Substitutions in an antibody Fv directed at a STAS domain

The binder covers a surface formed by a helix of the target, the loop leading into it and a neighbouring strand, with hydrophobic side chains lying beside polar and charged ones. The target is the sulfate transporter/antisigma-factor antagonist STAS from Bacillota, and the binder is an antibody Fv. All structures and binding effects described here are predictions from modelled interfaces, not measurements.

Target sequence: MVNRVVPTIKLYDYLIVPIQIELDDTTVEAMQEQILNEIDEKRIKGLIIDVSMVEIIDSYISYTLTETAAMAKMMGCNTVICGIQPTVALTLAQNGG

Starting design: VH: QVQLQQWGAGLLKPSETLSLTCAVYGVSFGWFILYWIRQPPGKGLEWIGEINHSGSTNYNPSLKSRVTISVDTSKNQFSLKLSSVTAADTAVYYCARSGDGYDLLELFAISIWGQGTMVTVSS VL: DIQMTQSPSSLSASVGDRVTITCRASQSTSLLINWYQQKPGKAPKLLIYAADDLQSGVPSRFSGSGSGTDFTLTISSLQPEDFATYYCQQIRPFSLTFGQGTKLEIK

Predicted starting complex, target first:
């Protein structure tokens, strides 16, 4: 029995994970465990992480998501993220705007 | 296609502060991480630290007390300051960047590099 | 803190040879292992990410493999332009570590 931290949607052999709240270190680790168990149990071949509701990502959260993608790859599951919000801090304009 | 161009003073005396700047050119739509990495002459690569697209920083524990990485969004630049330098800090310093964030496996892979700046700390 | 040990530290090989460079982590790792090539006077160039994924624009003679603590970079048929130093890289939270490098000389 795995604690469900985030909603998941299975579509064919894809697992879609919409992140509906800002993550902290504890919830991102619990989410990782949930996702990896579902990939194994449901024979998932594609993982889609929707971050459209996420504005700020610290280093540990981004590392844990990346580690999740690496572990999914070991299970034959490719990961993409979608819904990335534009970041203002380092978005480049062609002429130093 | 993202490109990096870096500059700063290349000759320092002991106890001074190293200051380097890196300009980021091109458009990026994914998550990314900006890095500072150094290489002493004839030696290997050493990670100094990083700052991601959200402004979160990480520093090499061996350097953390002396390192600051910051961003100037008005100029699309990020910088390195390394305080209290000694001869051991003599190295080529690189700014660098991850690939785009649509493939999470590329987020921590350093695919884009500045040209390097040789910094010499005189005795 | 993870130590990354490459072997050999240097080697000489002929054009056309198959070359293998290894990288050993002091602890078991995920697939977050990257490989870089550096030519004298130049910045490093990413070759392989996530242990076995080939970076865009890198010739297919380069390949990566491994898991756990042991990872390899293979050049299937050595070319004159492959003279360089090669580095592996491991990422952990708050830790990004390069191997000490392997210098490849072409005879």
């Amino acid at each position: 029995m795995v604690n469900r931290v985030v909603p998941t949607i299975k579509l064919y052999d894809y697992l879609i994970v919409p992140i509906q709240i800002e993550l902290d270190d504890t919830t991102v680790e619990a989410m990782q465990e949930q996702i990896l168990n579902e990939i194994d149990e449901k024979r998932i071949k594609g993982l889609i992480i929707d971050v459209s509701m996420v504005e700020i990502i610290d280093s540990y959260i981004s590392y844990t998501l990346t580690e999740t993608a690496a572990m999914a790859k070991m299970m034959g599951c490719n990961t993409v993220i979608c819904g990335i919000q534009p970041t203002v801090a380092l978005t480049l304009a062609q002429n130093g705007g | 296609q993202v490109q990096l161009q870096q500059w700063g003073a290349g000759l320092l005396k002991p106890s001074e502060t190293l200051s380097l700047t890196c300009a980021v050119y091109g458009v990026s739509f994914g998550w990314f991480i900006l890095y500072w990495i150094r290489q002493p002459p004839g030696k290997g690569l050493e990670w100094i630290g990083e700052i991601n697209h959200s402004g979160s920083t990480n520093y090499n524990p061996s350097l953390k007390s002396r390192v600051t990485i910051s961003v100037d969004t008005s100029k699309n630049q990020f910088s390195l300051k390394l305080s209290s330098v000694t001869a051991a800090d003599t190295a080529v310093y690189y700014c660098a960047r991850s690939g785009d964030g649509y493939d999470l496996l590329e987020l921590f892979a350093i695919s884009i590099w500045g040209q390097g700046t040789m910094v010499t700390v005189s005795s | 803190d993870i130590q990354m040990t490459q072997s050999p530290s240097s080697l000489s090989a002929s054009v056309g040879d198959r070359v293998t460079i290894t990288c050993r982590a002091s602890q078991s790792t995920s697939l977050l292992i990257n490989w870089y090539q550096q030519k004298p006077g130049k910045a490093p160039k990413l070759l392989i990410y996530a242990a076995d994924d080939l970076q865009s624009g890198v010739p297919s003679r380069f390949s990566g493999s491994g898991s756990g603590t042991d990872f390899t970079l293979t050049i299937s048929s050595l070319q004159p332009e492959d003279f360089a130093t090669y580095y592996c890289q491991q990422i952990r939270p708050f830790s990004l570590t390069f191997g000490q490098g392997t210098k490849l000389e072409i005879k």

Binder residues carry the prefix H: (heavy chain) or L: (light chain), and target residues carry none. Numbering is sequential along each chain and follows no antibody scheme. At the start, CDR-H1 and CDR-H3 reach a hydrophobic patch around Leu65 and Ile81, CDR-H2 lies along Ile56 to Ser59, and the light chain meets the helix between Tyr60 and Met74. Each trial is made on, and compared with, the best design so far, called the template.

Trial 1. H:Phe108His/L:Ser30Ile ranks higher than the starting design. In CDR-H3, H:Phe108 packs against Ser62, Tyr63 and Thr66. Histidine gives up Tyr63, keeps the other contacts and adds a hydrogen bond to Thr66, so a polar ring appears to suit these hydroxyl-bearing neighbours. In CDR-L1, L:Ser30 has no stable contact, whereas isoleucine lies against Glu67, Ala70, Met71 and Met74 and probably buries more nonpolar surface. Either change could account for the gain, which comes despite L:Leu32 leaving Thr66 and L:Pro93 leaving Tyr60. Both substitutions enter the template.

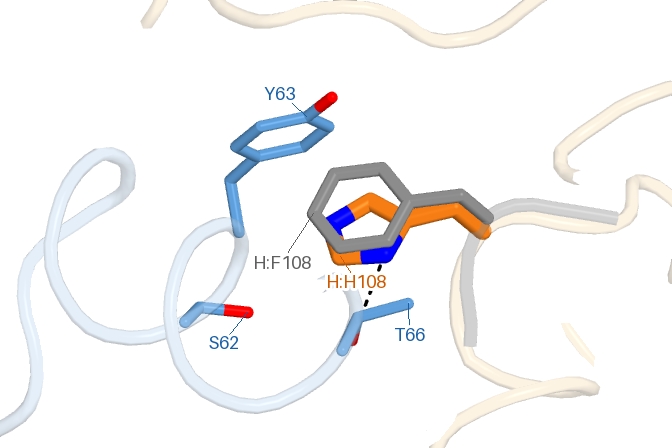
H:Phe108His is shown beside Ser62, Tyr63 and Thr66, with the old side chain in gray, the new one in orange and target residues in blue. Here and below, any dashes link polar atoms that lie close in one sampled model; the text goes by what most predictions agree on, which may be fewer bonds.

Trial 2. H:Gly30Thr/H:Leu105Val ranks far lower, and the template stands. H:Gly30 in CDR-H1 grazes Ile84 and Thr87, and threonine grazes only Ile84. Valine at H:105 in CDR-H3 meets Ala69 and Ala70, as leucine does. L:Leu32 regains Thr66, while H:Tyr102 loses Ile84. These small differences do not explain so large a drop, although the shorter valine may cover the alanines less well, or CDR-H1 may need the flexibility of glycine.

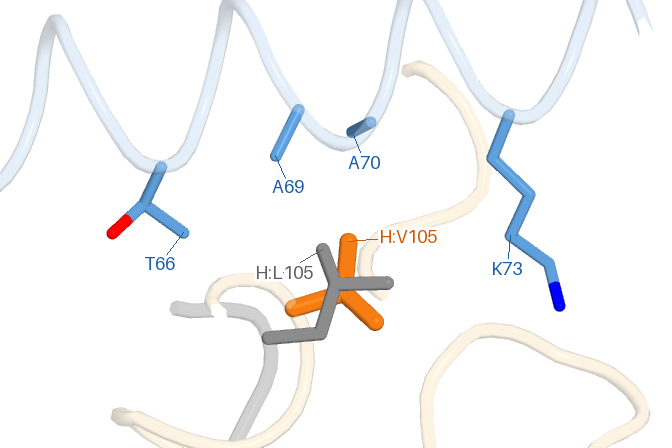
H:Leu105Val is shown with Thr66, Ala69, Ala70 and Lys73.

Trial 3. H:Leu34Phe/H:His108Asn is expected to reduce affinity greatly and is not kept. Asparagine still packs against Thr66 and hydrogen bonds to both it and Ser62, but no longer packs against Ser62. Neither residue at H:34 in CDR-H1 makes steady contact with the target. The binder shifts: H:Leu104 gains Thr79, H:Tyr102 loses Ile84, and H:Ser54 and H:Ser56 lose their hydrogen bonds to the backbone of Ile57 and Ser59, respectively. The loss of the ring at H:108 may be responsible, or the bulkier phenylalanine may disturb the loops from within.

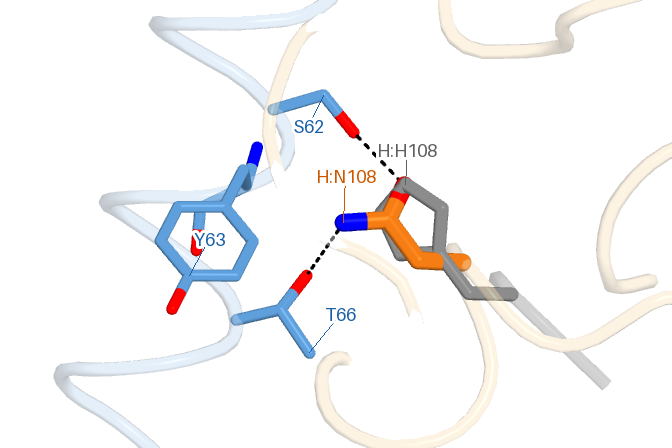
H:His108Asn is shown with Ser62, Tyr63 and Thr66.

Trial 4. With H:Ser56Thr/H:His108Ile, the design ranks far lower, leaving the template unchanged. In the template, H:Ser56 of CDR-H2 rests on Asp58 and hydrogen bonds to the Ser59 backbone, while H:His108 engages Ser62 and Thr66. The variant cannot be placed reliably on the target, so its contacts are unknown. Isoleucine has neither the flat ring nor the hydrogen-bonding groups of histidine, but crowding by the added methyl group at H:56 is also possible.

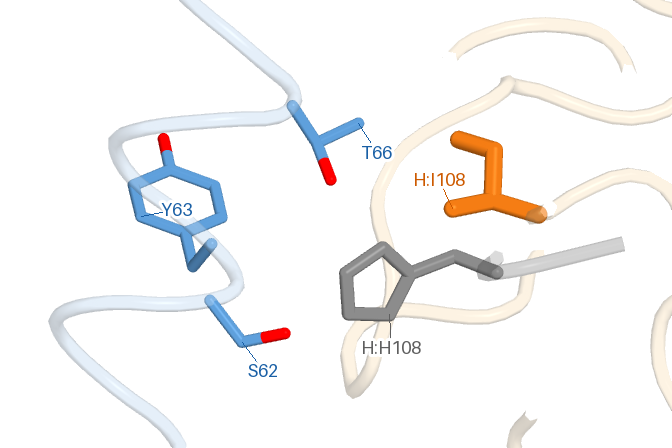
H:His108Ile is shown with Ser62, Tyr63 and Thr66.

Trial 5. H:Leu104Tyr/L:Asp52Glu is expected to reduce affinity sharply and is discarded. H:Leu104 in CDR-H3 sits among Leu65, Ala69 and Ile81, and its backbone hydrogen bonds to Thr66. L:Asp52 in CDR-L2 forms a salt bridge with Lys73. No dependable binding mode emerges for the variant. Because glutamate preserves the charge, the likelier cause is that tyrosine fits poorly in the leucine's space, although the effects are not separated.

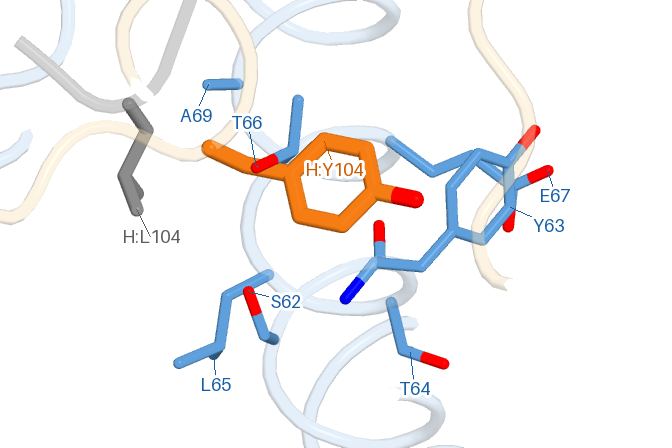
H:Leu104Tyr, with the variant overlaid on the earlier design's pose, is shown beside the stretch from Ser62 to Glu67 and Ala69.

Trial 6. H:Leu104Asp/L:Pro93Arg ranks far below the template and is set aside. The position of the binder is again uncertain, so no new contacts can be assigned. Aspartate would bring a charge into the hydrophobic site at Leu65, Ala69 and Ile81, where shedding its water should be costly. Arginine replaces a CDR-L3 proline that packs against Tyr63, and may also contribute.

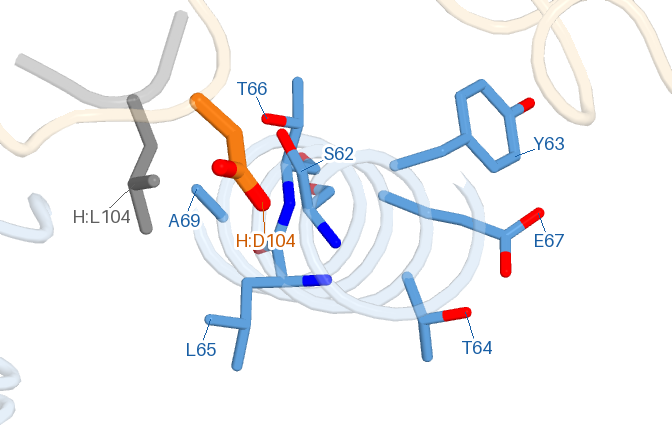
H:Leu104Asp, with the variant overlaid on the earlier design's pose, is shown near Ser62, Leu65, Thr66 and Ala69.

Trial 7. H:Ser54Thr/L:Phe94Pro is expected to enhance affinity. Threonine in CDR-H2 preserves the serine's packing against Ile56 and its hydrogen bond to the Ile57 backbone. In CDR-L3, L:Phe94 lies against Ser59 and Tyr60, whereas proline has no stable contact. Elsewhere, H:Asn58 gains packing with Ser59, L:Leu31 with Ala70 and L:Leu32 with Thr66, while H:Ser56 loses its hydrogen bond to Ser59. The more constrained threonine and proline may steady their loops, or removing the phenyl ring may let the binder settle against the helix. Neither substitution can be credited alone, and both join the template.

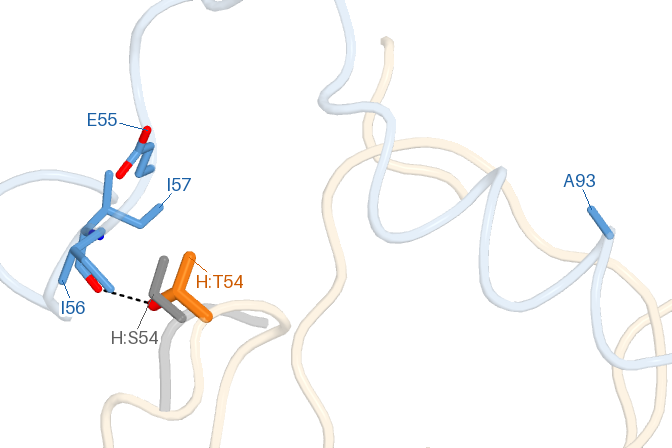
H:Ser54Thr is shown with Glu55, Ile56, Ile57 and Ala93.

Trial 8. H:Gly30Asn/L:Arg92Phe ranks lower than the new template and is not adopted. Asparagine, like glycine, only brushes Ile84. In CDR-L3, L:Arg92 packs against Tyr63, while phenylalanine lies against Glu67 instead, plausibly a poorer match for an acidic side chain. H:Glu50 gains packing and a hydrogen bond with Tyr63, and H:Ser56 recovers its bond to Ser59. However, H:Tyr102 loses Ile84, as in the earlier replacement of H:Gly30, and L:Leu31 loses Ala70.

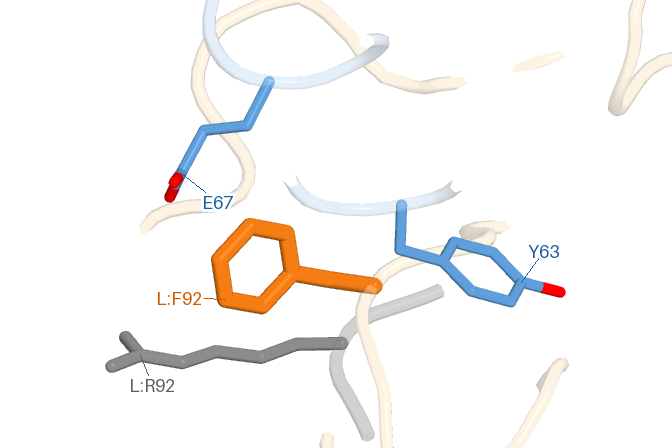
L:Arg92Phe is shown with Tyr63 and Glu67.

Trial 9. H:Gly101Pro/H:Tyr102Phe ranks about level with the template, which is retained. In CDR-H3, glycine only skims Ile81, while proline packs against Ile84. Phenylalanine keeps the tyrosine's contact with Ile84 and its backbone-to-backbone hydrogen bond with Ile81, and adds packing against Ile81. The tyrosine hydroxyl therefore seems dispensable. New hydrogen bonds from H:Gly30 to Gln85 and from H:His108 to the Ser62 backbone, and a contact between framework H:Asn76 and Ala89, bring no net benefit.

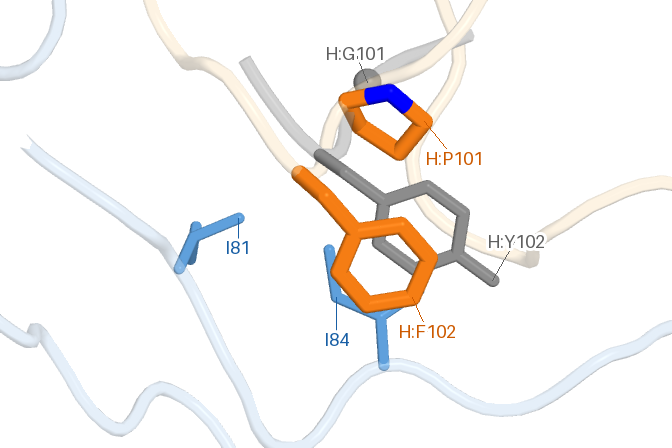
H:Gly101Pro/H:Tyr102Phe is shown with Ile81 and Ile84.

Trial 10. A large reduction in affinity is expected for H:Gly30Arg/H:Glu50Met, so the template stays. Arginine brushes Glu55 in place of Ile84, and methionine in CDR-H2 lacks even the glutamate's marginal contact with Ser59. The binder moves, separating H:Trp31 from Leu65, breaking the hydrogen bond from H:Thr54 to Ile57 and removing the packing of H:Asn58 against Ser59. Both positions may help to seat their neighbours. Every replacement of H:Gly30 so far accompanies a lower rank, though always with a second substitution.

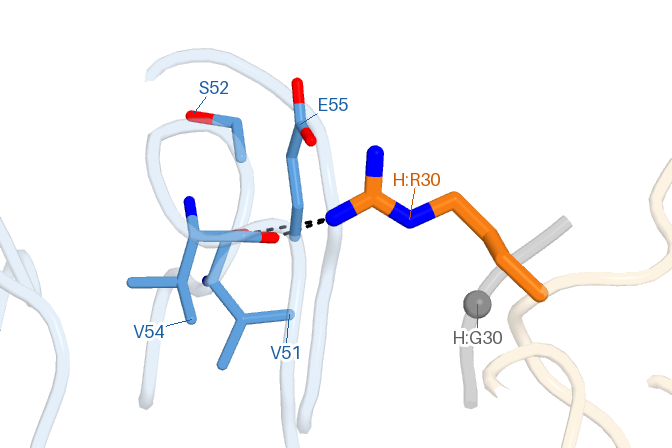
H:Gly30Arg, with the old binder overlaid on the new pose, is shown near Val51, Ser52, Val54 and Glu55.

Trial 11. L:Ile91Val/L:Pro93Arg is expected to leave affinity essentially unchanged and is not carried forward. Both original CDR-L3 residues pack against Tyr63. Their replacements touch it only lightly, and arginine also brushes Glu67. H:Glu50 gains packing and a hydrogen bond with Tyr63 and H:Ser56 bonds to Ser59, perhaps offsetting the loss of contact between H:His108 and Ser62 and of packing between H:Asn58 and Ser59. Tolerance of arginine here points to H:Leu104Asp as the main problem in trial 6, although the templates differ.

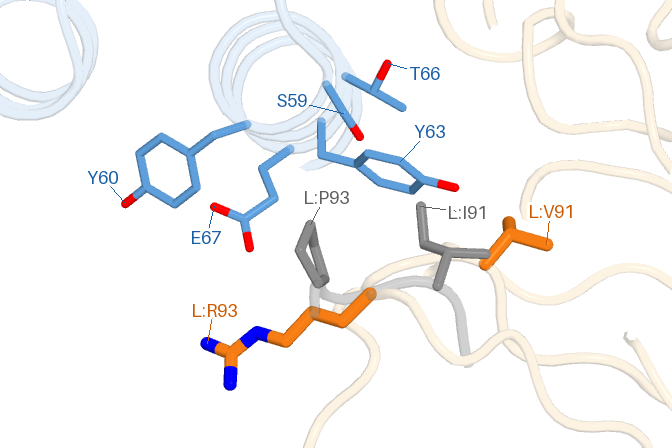
L:Ile91Val/L:Pro93Arg is shown with Ser59, Tyr60, Tyr63, Thr66 and Glu67.

Trial 12. H:Val27Met/H:Ser28Met ranks about the same, and the template is kept. In CDR-H1, methionine at H:27 loses the valine's faint contact with Leu92, while methionine at H:28 packs against Val88, which serine only grazes. This edge of the interface appears to accept longer hydrophobic side chains without rewarding them.

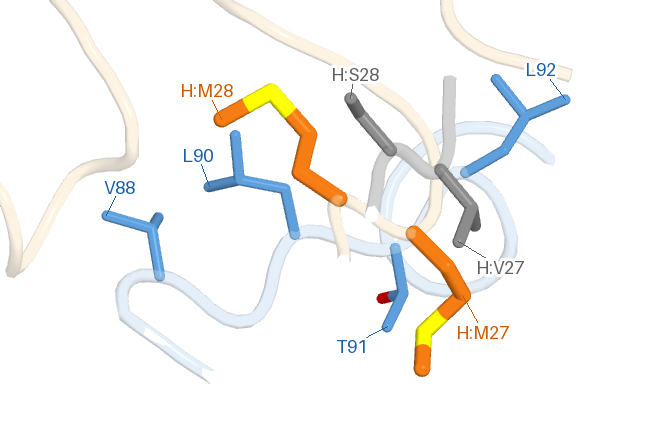
H:Val27Met/H:Ser28Met is shown with Val88, Leu90, Thr91 and Leu92.

Trial 13. H:Phe29Leu/H:Leu104Ile ranks lower and is dropped. Neither residue at H:29 in CDR-H1 contacts the target steadily, so any effect there is probably indirect. Isoleucine at H:104 keeps Ile81 but trades Leu65 and Ala69 for Thr66 and Thr79, and the backbone hydrogen bond to Thr66 disappears. H:Asn58 also loses its packing against Ser59. Taken with the tyrosine and aspartate variants, this suggests that the site needs the shape of leucine as well as its hydrophobicity.

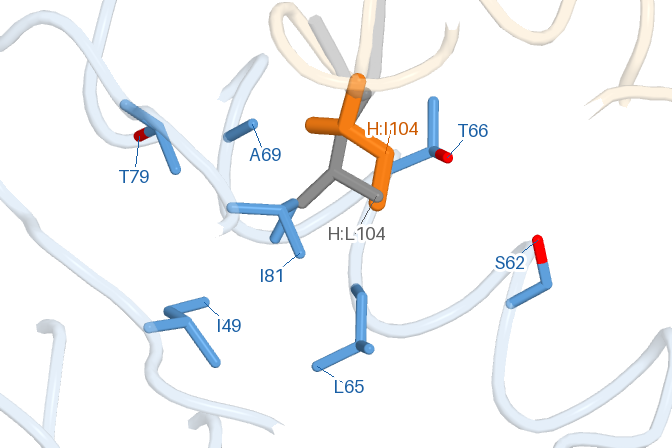
H:Leu104Ile is shown with Ile49, Ser62, Leu65, Thr66, Ala69, Thr79 and Ile81.

Trial 14. H:Thr54Leu/L:Leu31Glu is expected to reduce affinity, and the template remains. Leucine at H:54 still packs against Ile56 but lacks the hydroxyl with which serine and threonine can bond to the Ile57 backbone. In CDR-L1, L:Leu31 covers Ala70, Lys73 and Met74, whereas glutamate keeps only Met74 and forms no salt bridge with Lys73. Each substitution removes an interaction, so either could explain the decline.

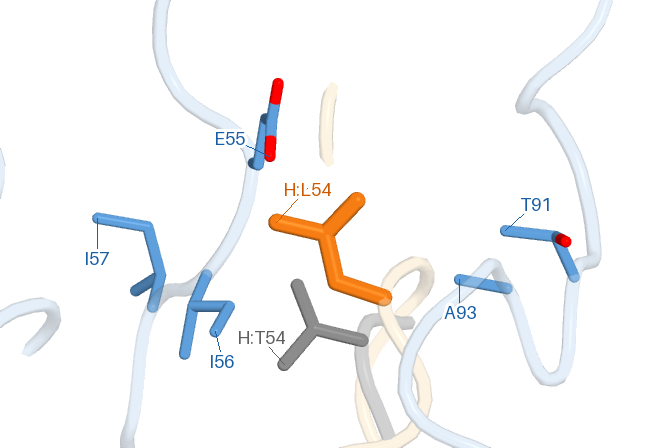
H:Thr54Leu is shown with Glu55, Ile56, Ile57, Thr91 and Ala93.

Trial 15. L:Ala50Glu/L:Arg92Val ranks far lower and is not retained. Alanine in CDR-L2 grazes Lys73, and glutamate only skims Ala70 and Lys73, without a salt bridge. Valine loses the arginine's contact with Tyr63. The binder shifts, and H:Tyr102 loses its backbone bond with Ile81, L:Leu31 leaves Ala70 and H:Asn58 stops packing against Ser59. Gains by H:Glu50 at Tyr63 and H:Ser56 at Ser59 do not compensate. Another acid may be poorly accommodated beside L:Asp52 and L:Asp53, or L:Arg92 may help hold the binder in place.

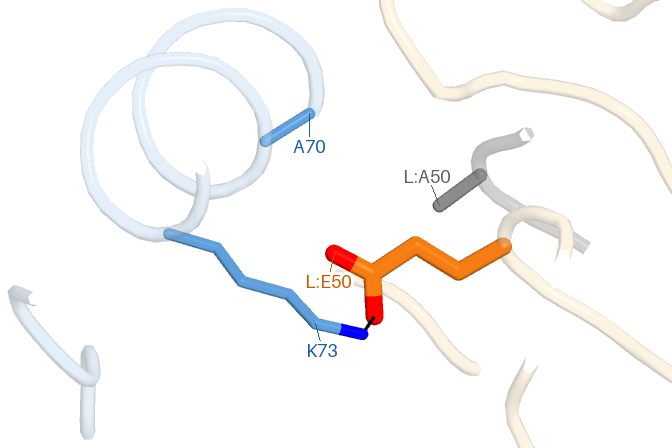
L:Ala50Glu is shown with Ala70 and Lys73.

The best design overall comes from trial 7 and carries H:Ser54Thr/H:Phe108His/L:Ser30Ile/L:Phe94Pro. It ranks higher than the starting design, and its interface is predicted with confidence.

Final design: VH: QVQLQQWGAGLLKPSETLSLTCAVYGVSFGWFILYWIRQPPGKGLEWIGEINHTGSTNYNPSLKSRVTISVDTSKNQFSLKLSSVTAADTAVYYCARSGDGYDLLELHAISIWGQGTMVTVSS VL: DIQMTQSPSSLSASVGDRVTITCRASQSTILLINWYQQKPGKAPKLLIYAADDLQSGVPSRFSGSGSGTDFTLTISSLQPEDFATYYCQQIRPPSLTFGQGTKLEIK

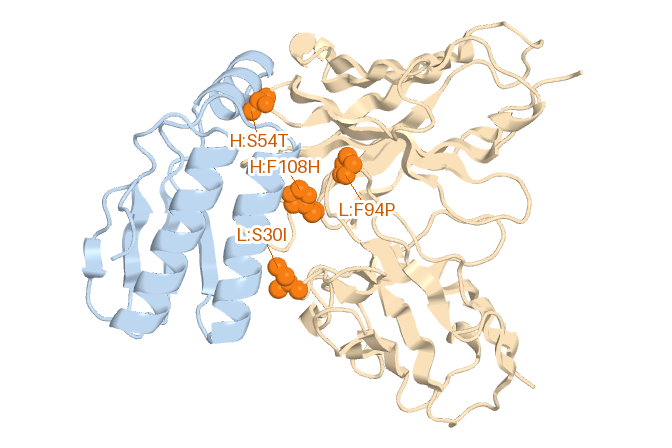
The whole final complex is shown with the target in pale blue, the binder in pale orange and the side chains that differ from the start as orange spheres.

Because all substitutions come in pairs, preferences at single positions are inferences. The predictions favor hydrophobic side chains in the patch around Leu65 and Ile81, supplied by H:Trp31, which is never varied, and H:Leu104. An aromatic residue at H:102 covers Ile84 while its backbone bonds to Ile81. Along the helix, they favor histidine at H:108 against Ser62 and Thr66, and aliphatic residues at H:105, L:30, L:31 and L:32 over the surface around Ala70. L:Asp52 and L:Asp53 pair with Lys73, and L:Arg92 rests on Tyr63. The backbone of Ile57 suits small hydrogen-bonding side chains, H:Asn52 and H:Thr54, with H:Asn58 engaging Ser59 nearby.

The predictions disfavor changing the size, shape or charge of H:Leu104, removing the ring at H:108 or the hydroxyl at H:54, replacing H:Gly30 or L:Arg92, and adding glutamates near Lys73. Extra hydrophobic contact at Ile84 or Val88 brings no predicted gain.